A nanobody against a HicB family antitoxin

A phenylalanine on one of the target's strands was the most distinctive residue of this site: an aromatic ring in a largely hydrophobic stretch, near helices carrying arginines. The target was a type II toxin-antitoxin system HicB family antitoxin from Phyllobacteriaceae, possibly just one domain of it.

Target sequence: MRIEHVALIHRLEDRRFRVSFPDVPQCIGTGGTPRRAVRSGRAALRKHIDSCVRRGSQLPVRSCFGPDIGDAFAMVFIAVECRERGGPTDGDPRTR

Starting nanobody: EVQLVESGGGLVQPGGSLRLSCAASDYTFSDYAMGWYRQAPGKGREFVAAILRSGSTYYADSVKGRFTISRDNSKNTVYLQMNSLRAEDTAVYYCAAFNVAGGFSEYWGQGTQVTVSS

Backbone model:
């Protein structure tokens, strides 16, 4: 199952970038380029989704409710694959 | 590679309307999330509106209720309908395309000027 969320990219004072997800505030990415920050953010989102599946918790719900964009550098859409339909053992985090 | 060409900018009086278009050169256009951004003189680039491949839309607070983003995948085109224009909307408007499926790809148009003045 493909899960897609809005992500905001912010430019930080020290030339780094931060990726945040308005609908999944615990997921944060950082990096020295937008590409690296997106990769970091996707990994955080994937880890959070895998944790939700492992615990049997409800997956984050995409909201049409618009976030406060503020001074975001860019807005992108980040997707991860979730294996909830294929069974909970697929993508077991024990194999990191 | 995606090339984006904006059009529809111009001079308009306060309270007027304009419709911006952004034509994409890539047949796989439907795989991209599209957005409009703007940059006023002496200011940084700011987000205006976005549309997901699913059709879901998002707007900056400053334009909600006045601007509408839409897309026509058969024409590889995204639109920004701008109503109730204000002097504060004066800026160069940029179309952008994002795809993060295999990494990070971003493409930007060269911009179209919108000027709202008496």
């Amino acid at each position: 199952m493909r899960i897609e969320h809005v992500a905001l990219i912010h430019r930080l004072e020290d030339r780094r970038f931060r990726v945040s997800f308005p609908d999944v505030p615990q997921c944060i990415g950082t990096g020295g380029t937008p590409r690296r920050a997106v990769r970091s953010g996707r990994a955080a989102l994937r880890k959070h989704i895998d944790s939700c599946v492992r615990r049997g918790s409800q997956l984050p719900v995409r909201s049409c409710f618009g976030p406060d964009i503020g001074d975001a550098f860019a807005m992108v859409f980040i997707a991860v694959e979730c294996r909830e339909r294929g069974g909970p053992t697929d993508g077991d985090p024990r194999t990191r | 590679e995606v090339q984006l060409v904006e059009s529809g900018g111009g001079l308009v009086q306060p309270g007027g309307s304009l419709r911006l278009s952004c034509a994409a050169s890539d047949y796989t256009f439907s795989d991209y999330a599209m957005g409009w951004y703007r940059q006023a003189p002496g200011k940084g680039r700011e987000f205006v509106a976005a549309i997901l491949r699913s059709g879901s839309t998002y707007y900056a607070d400053s334009v909600k209720g006045r601007f509408t983003i839409s897309r026509d995948n058969s024409k590889n085109t995204v639109y920004l309908q701008m109503n109730s224009l204000r002097a504060e909307d004066t800026a160069v408007y940029y179309c952008a395309a994002f795809n993060v499926a295999g990494g990070f790809s971003e493409y930007w148009g060269q911009g179209t000027q919108v000027t709202v003045s008496s």

Residues were numbered sequentially along each chain, with no antibody numbering scheme. All structures and binding outcomes here were computational estimates, and none was measured.

That phenylalanine was the target's F77. In the starting model, the binder's A33 in CDR1 and A50, L52 and Y58 in CDR2 gathered around it. The binder's framework residues Y37 and F47 met target M75, while CDR3 reached from target A74 and V76 across to the helical residues P34, R35, V38 and R42. Each variant was made from the running best, initially this design, and compared with it.

1. The first variant combined F to Y at position 98 with G to I at position 103, both in CDR3, and it ranked lower. The binder's F98 had rested on target A74 and V76, while G103 only grazed target V38 and R42. The variant had no reliable pose, so neither the added hydroxyl nor the branched side chain could be singled out.

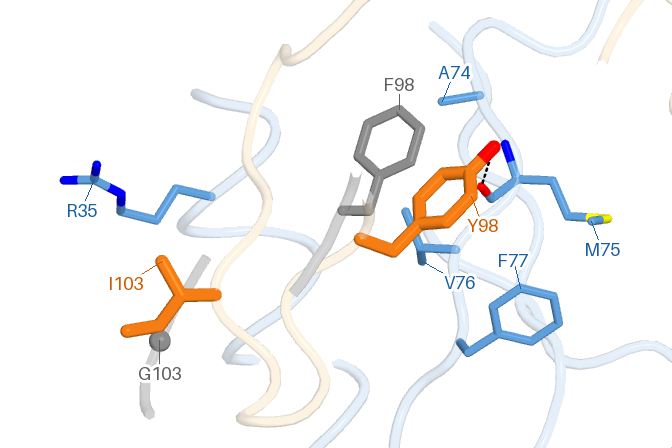
F to Y at position 98 and G to I at position 103 near target R35, A74 and V76, with old side chains gray, new ones orange and target residues blue. Here and below, any dashes link polar atoms that lie close in one sampled model; the description keeps to bonds found in a majority of the models.

2. With F to D at position 98 alone, predicted affinity was lower. A ring lying against target A74 and V76 gave way to a short, charged side chain, and the complex could not be modelled with confidence. Those nonpolar neighbours would plausibly offer a carboxylate little in return for the water it shed.

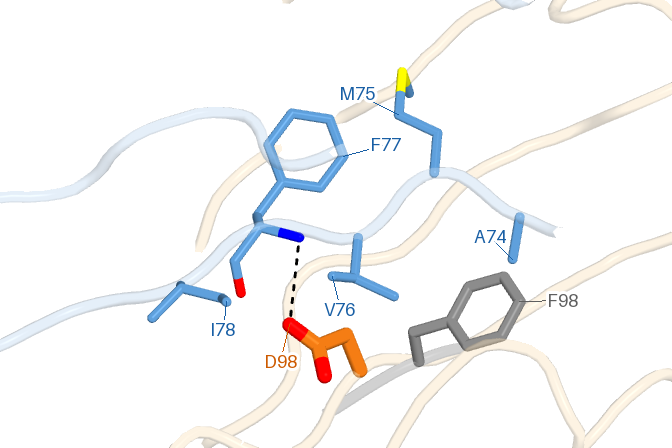
F to D at position 98, with target A74 through I78.

3. V to L at position 100, in CDR3, was expected to hurt. The binder's valine had sat against target V38 and I78, between helix and strand, with its backbone hydrogen-bonded to target R42. Leucine gave no dependable pose. It is just as nonpolar but longer and branched farther out, so shape was a likelier problem than chemistry.

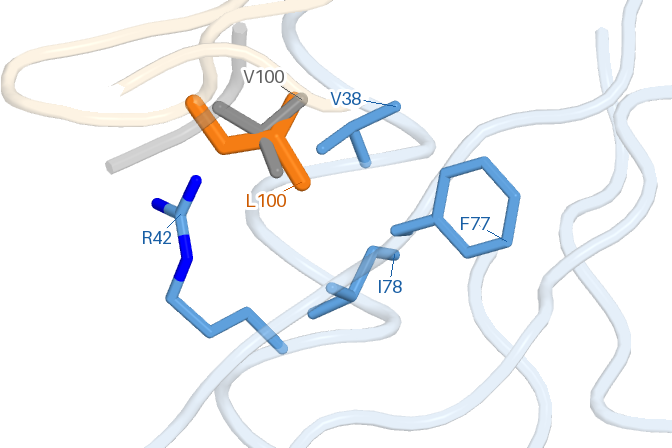
V to L at position 100, with target V38, R42, F77 and I78.

4. Pairing Y to F at position 58 with G to K at position 103 gave a variant that ranked lower. The binder's Y58 had lain against target V6, M75 and F77, and its new contacts could not be established. Lysine might have put a positive charge near target R42, but the pairing left the cause open.

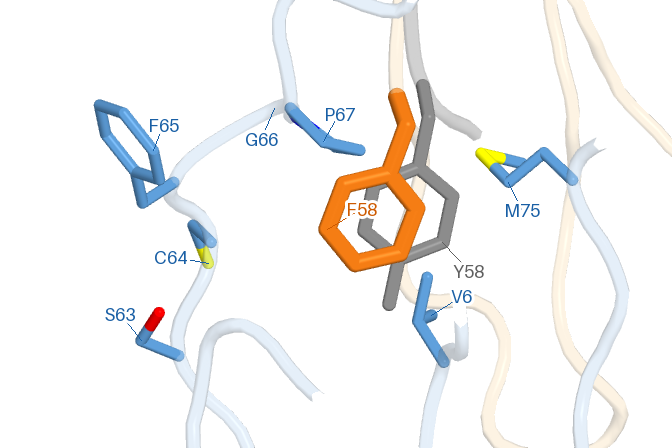
Y to F at position 58, with target V6, S63 through P67, and M75.

5. Predicted affinity was lower for F to I at position 98. Isoleucine kept the hydrophobic character that had suited target A74 and V76, yet no convincing pose emerged. Being nonpolar was apparently not enough here, and the flat ring itself may have mattered.

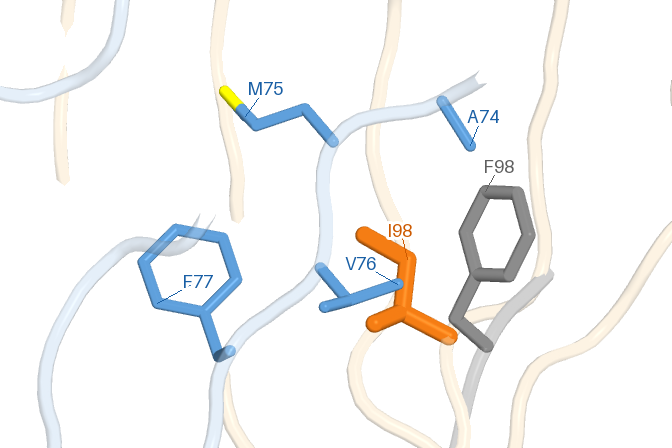
F to I at position 98, with target A74, M75, V76 and F77.

6. F to W at position 98 ranked lower. Tryptophan offered target A74 and V76 a larger aromatic surface, but its placement remained uncertain. Together with the isoleucine result, this suggested a need for phenylalanine's particular size and shape.

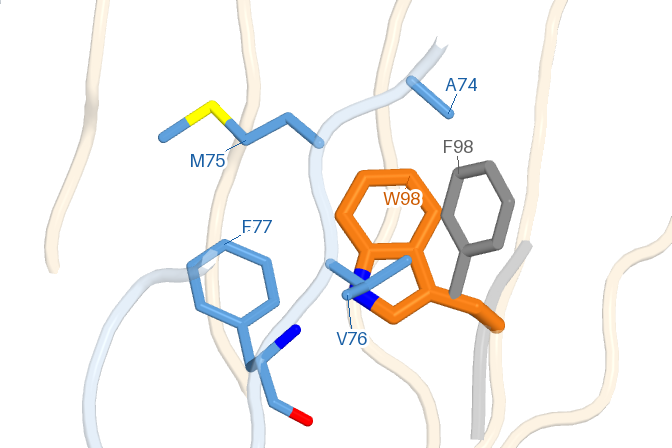
F to W at position 98, laid onto the earlier design's pose beside target A74 through F77.

7. A to L at position 33, together with F to L at position 98, was expected to hurt. The binder's small A33 had touched target F77, so this variant added bulk there while removing the ring from target A74 and V76. Without a trustworthy pose, the two effects could not be separated.

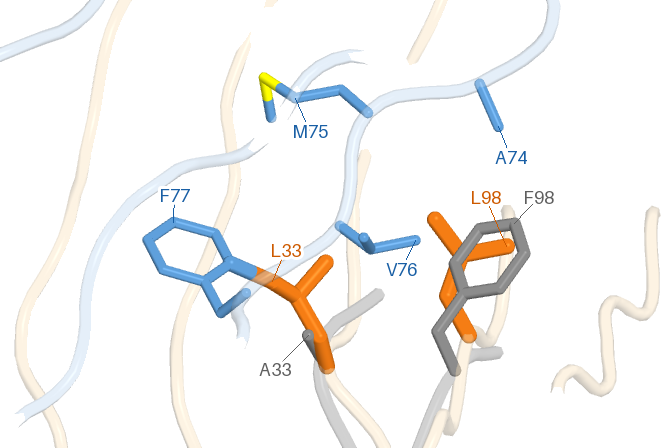
F to L at position 98 and A to L at position 33, with target A74 through F77.

8. F to I at position 98 with F to Y at position 104 ranked lower. The binder's F104, in CDR3, had packed against target I9, P34 and R35, and the variant could not be placed reliably. Since isoleucine at 98 had already ranked lower alone, this said little about the tyrosine.

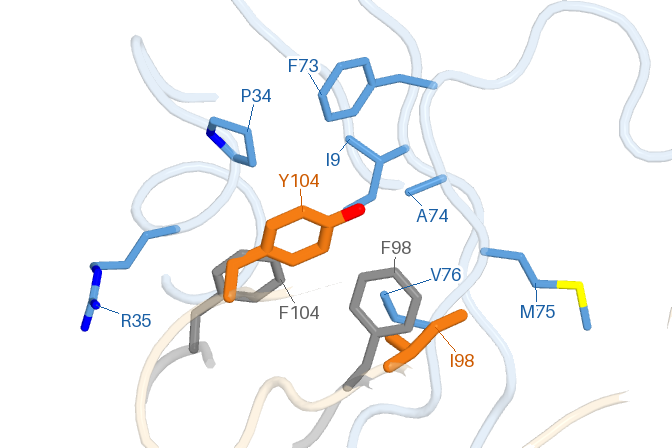
F to Y at position 104 and F to I at position 98, with target I9, P34, R35 and F73 through V76.

9. With V to T at position 100, predicted affinity was higher. Threonine has nearly valine's shape, with a hydroxyl replacing one methyl. It kept the backbone hydrogen bond to target R42 and the contact with I78, exchanged V38 for V76, and added a hydrogen bond to the backbone of target F77. That new bond probably explained the gain, which came despite the binder's Y58 losing touch with target V6. This variant became the running best.

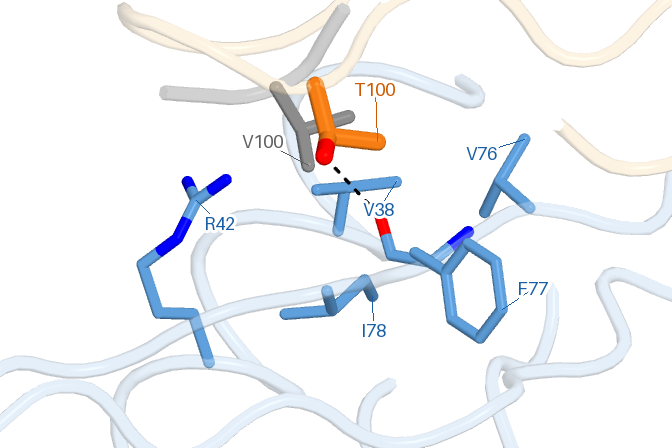
V to T at position 100, with target V38, R42, V76, F77 and I78.

10. On this threonine background, F to D at position 98 ranked far lower. The binder's ring had still been covering target A74 and V76, and aspartate again left the pose unresolved. The nearby hydrogen bond evidently could not make up for losing it.

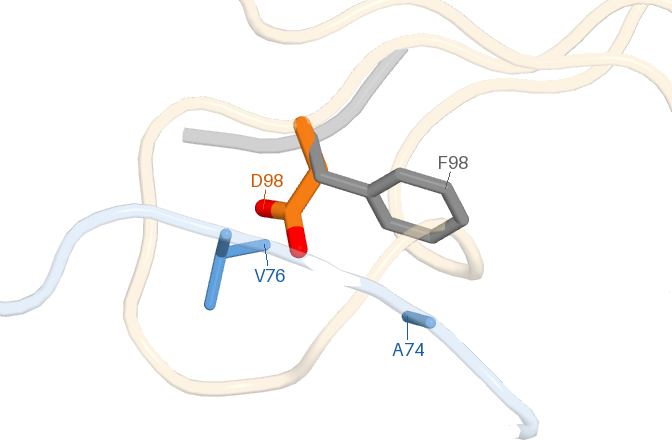
F to D at position 98, laid onto the earlier design's pose beside target A74 and V76.

11. A to D at position 33 with Y to F at position 58 was expected to help greatly. In the running best, the binder's A33 touched target V76. Aspartate kept that contact and added a hydrogen bond to the backbone of target F77, a polar partner within a hydrophobic stretch. At 58, tyrosine had met target I69 and M75, whereas phenylalanine met V6, P67 and M75, nonpolar surroundings suited to a ring without a hydroxyl.

Elsewhere, the binder's A50 gained contact with target M75, L52 with target V76, and T100 with target V38, suggesting a closer fit overall. Neither substitution was tested alone, so they shared the credit, and both were carried forward in the new running best.

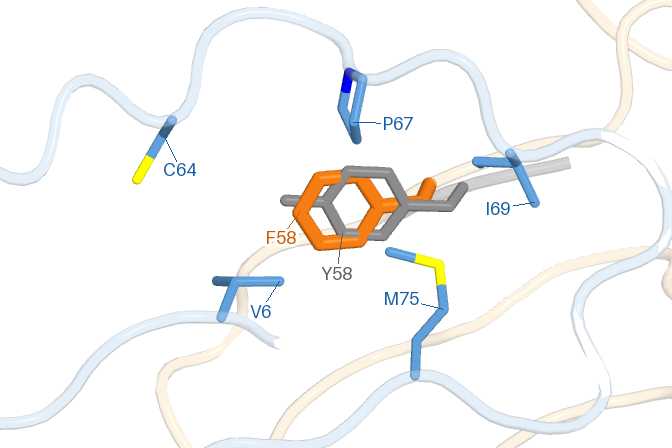
Y to F at position 58, with target V6, C64, P67, I69 and M75.

12. Predicted affinity was much lower with F to L at position 104 and S to D at position 105. The binder's F104 had spanned target I9, P34, R35, V38 and F73, with a backbone hydrogen bond to R35. Leucine retained only the packing on P34, R35 and V38, and the binder's A50 and T100 lost their newly gained contacts. Neither residue at 105 touched the target consistently, making the shorter reach at 104 the likelier cause, though it was not isolated.

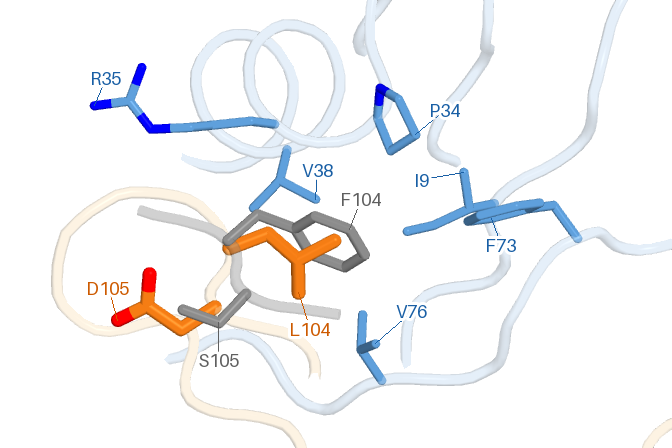
F to L at position 104 and S to D at position 105, with target I9, P34, R35, V38, F73 and V76.

13. R to K at position 53, in CDR2, with G to R at position 103 ranked far lower. The binder's R53, although close to the positive target R2, had formed a salt bridge with target E4 and leaned on F77. Lysine lost the bridge and only brushed F77. At 103, arginine pressed against target R35, bringing like charges together where glycine had made only glancing contact. The backbone hydrogen bonds from binder G102 and F104 to R35 disappeared, as did the contact of binder T100 with target I78. Either substitution could have contributed.

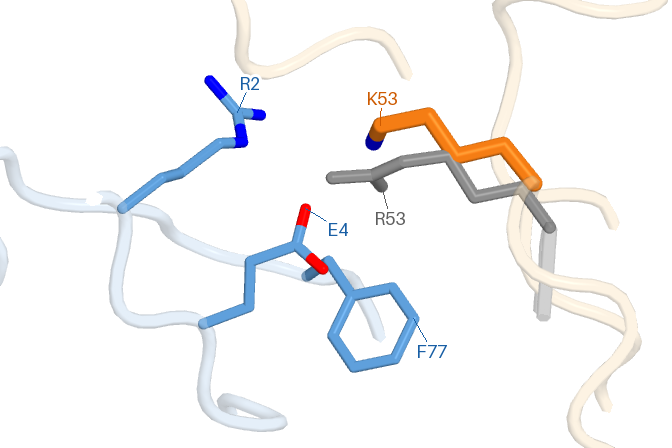
R to K at position 53, with target R2, E4 and F77.

14. F to D at position 98, now alongside the binder's D33, F58 and T100, was expected to hurt badly. The packing on target A74 and V76 again gave way to an uncertain pose. Even the improved interface seemed to depend on that ring.

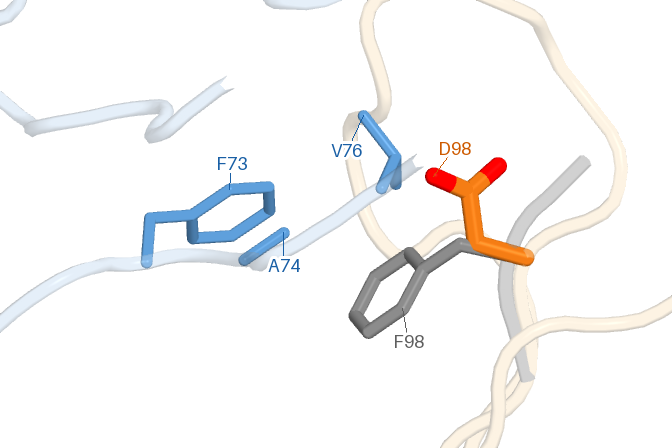
F to D at position 98, laid onto the earlier design's pose beside target F73, A74 and V76.

15. Combining F to D at position 98 with A to S at position 101 left predicted affinity far lower. The binder's A101 had only skimmed target R42, and no credible pose showed what serine did there. Losing the ring from target A74 and V76 had been enough for a large drop, so serine's effect remained unknown.

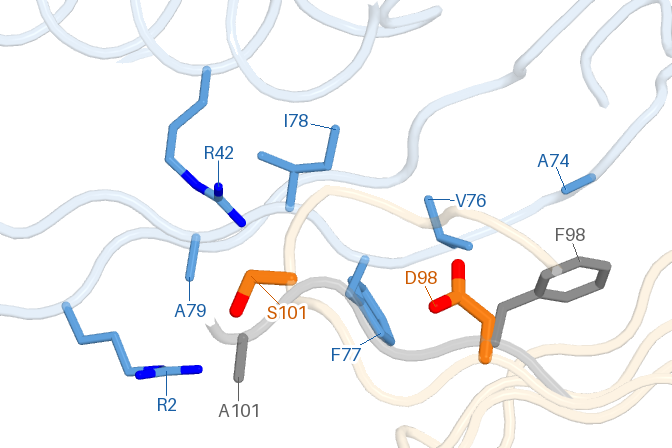
F to D at position 98 and A to S at position 101, laid onto the earlier design's pose near target R42, A74 and V76.

16. T to V at position 100, restoring the original residue, ranked far lower. Valine kept the packing on target V38 and V76 and the backbone hydrogen bond to R42, but lost I78 and the hydrogen bond to the backbone of F77. Farther away, the binder's Y37 lost its packing and hydrogen bond with target F73, and binder R53 lost its salt bridge with target E4. This single substitution supported the idea that threonine's hydroxyl helped seat the whole interface.

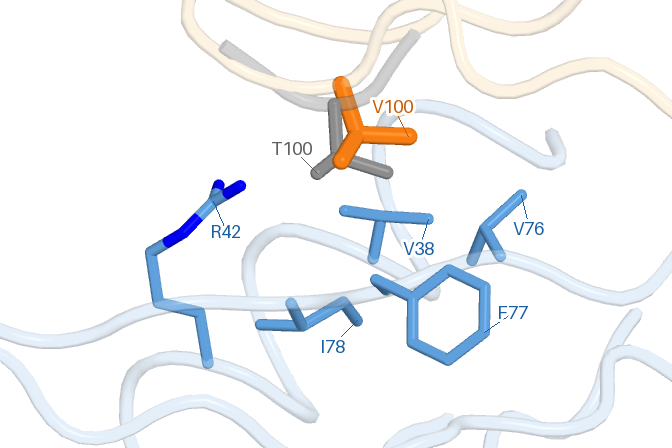
T to V at position 100, with target V38, R42, V76, F77 and I78.

17. F to P at position 58 with F to Y at position 104 was expected to hurt substantially. Proline kept target M75 but no longer reached V6 or P67, and it may also have strained the binder's backbone. Tyrosine preserved the contacts at 104 except for target F73. The binder's Y37 shifted from target F73 to A74, giving up its hydrogen bond, and binder G102 lost its backbone bond to target R35. The loss could not be assigned to either substitution alone.

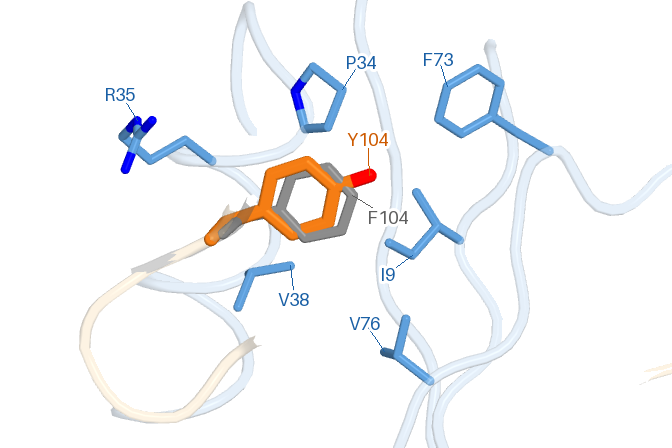
F to Y at position 104, with target I9, P34, R35, V38, F73 and V76.

The overall best was variant 11, carrying A to D at position 33, Y to F at position 58 and V to T at position 100. It ranked far higher than the starting design, and its predicted interface was moderately confident.

Final nanobody: EVQLVESGGGLVQPGGSLRLSCAASDYTFSDYDMGWYRQAPGKGREFVAAILRSGSTFYADSVKGRFTISRDNSKNTVYLQMNSLRAEDTAVYYCAAFNTAGGFSEYWGQGTQVTVSS

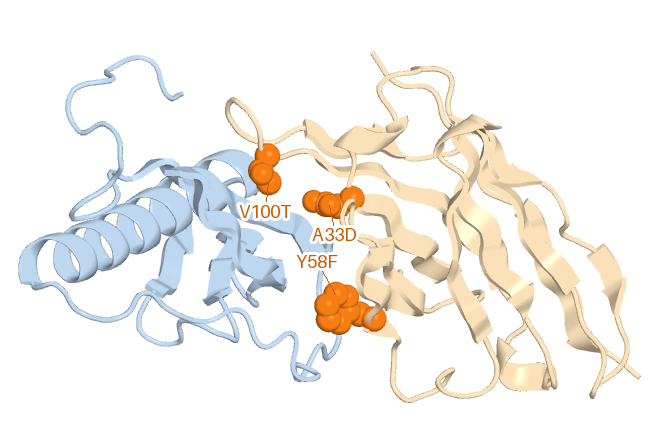
The whole final complex, with the target pale blue, the binder pale orange and the side chains that differ from the start as orange spheres.

The predictions favored a binder that covered the target's hydrophobic strand from F73 to I78 while also hydrogen-bonding to its backbone. The clearest preferences were at binder positions 98 and 100. Position 98 needed phenylalanine against target A74 and V76, and position 100 did best with threonine, compact and able to bond to the backbone of target F77. Aspartate at 33, bonding to that same backbone, and phenylalanine at 58, against target V6, P67 and M75, were favored as a pair.

On evidence from paired substitutions only, the predictions also favored keeping phenylalanine at binder position 104 to reach target I9 and F73, arginine at 53 for target E4, and glycine at 103 beside the target's arginines. The binder's Y37, F47, A50 and L52 completed the packing but were never varied. The changes to avoid were any of the tested replacements at 98, leucine or valine at 100 and, more tentatively, proline at 58 or a bulky or positive side chain at 103.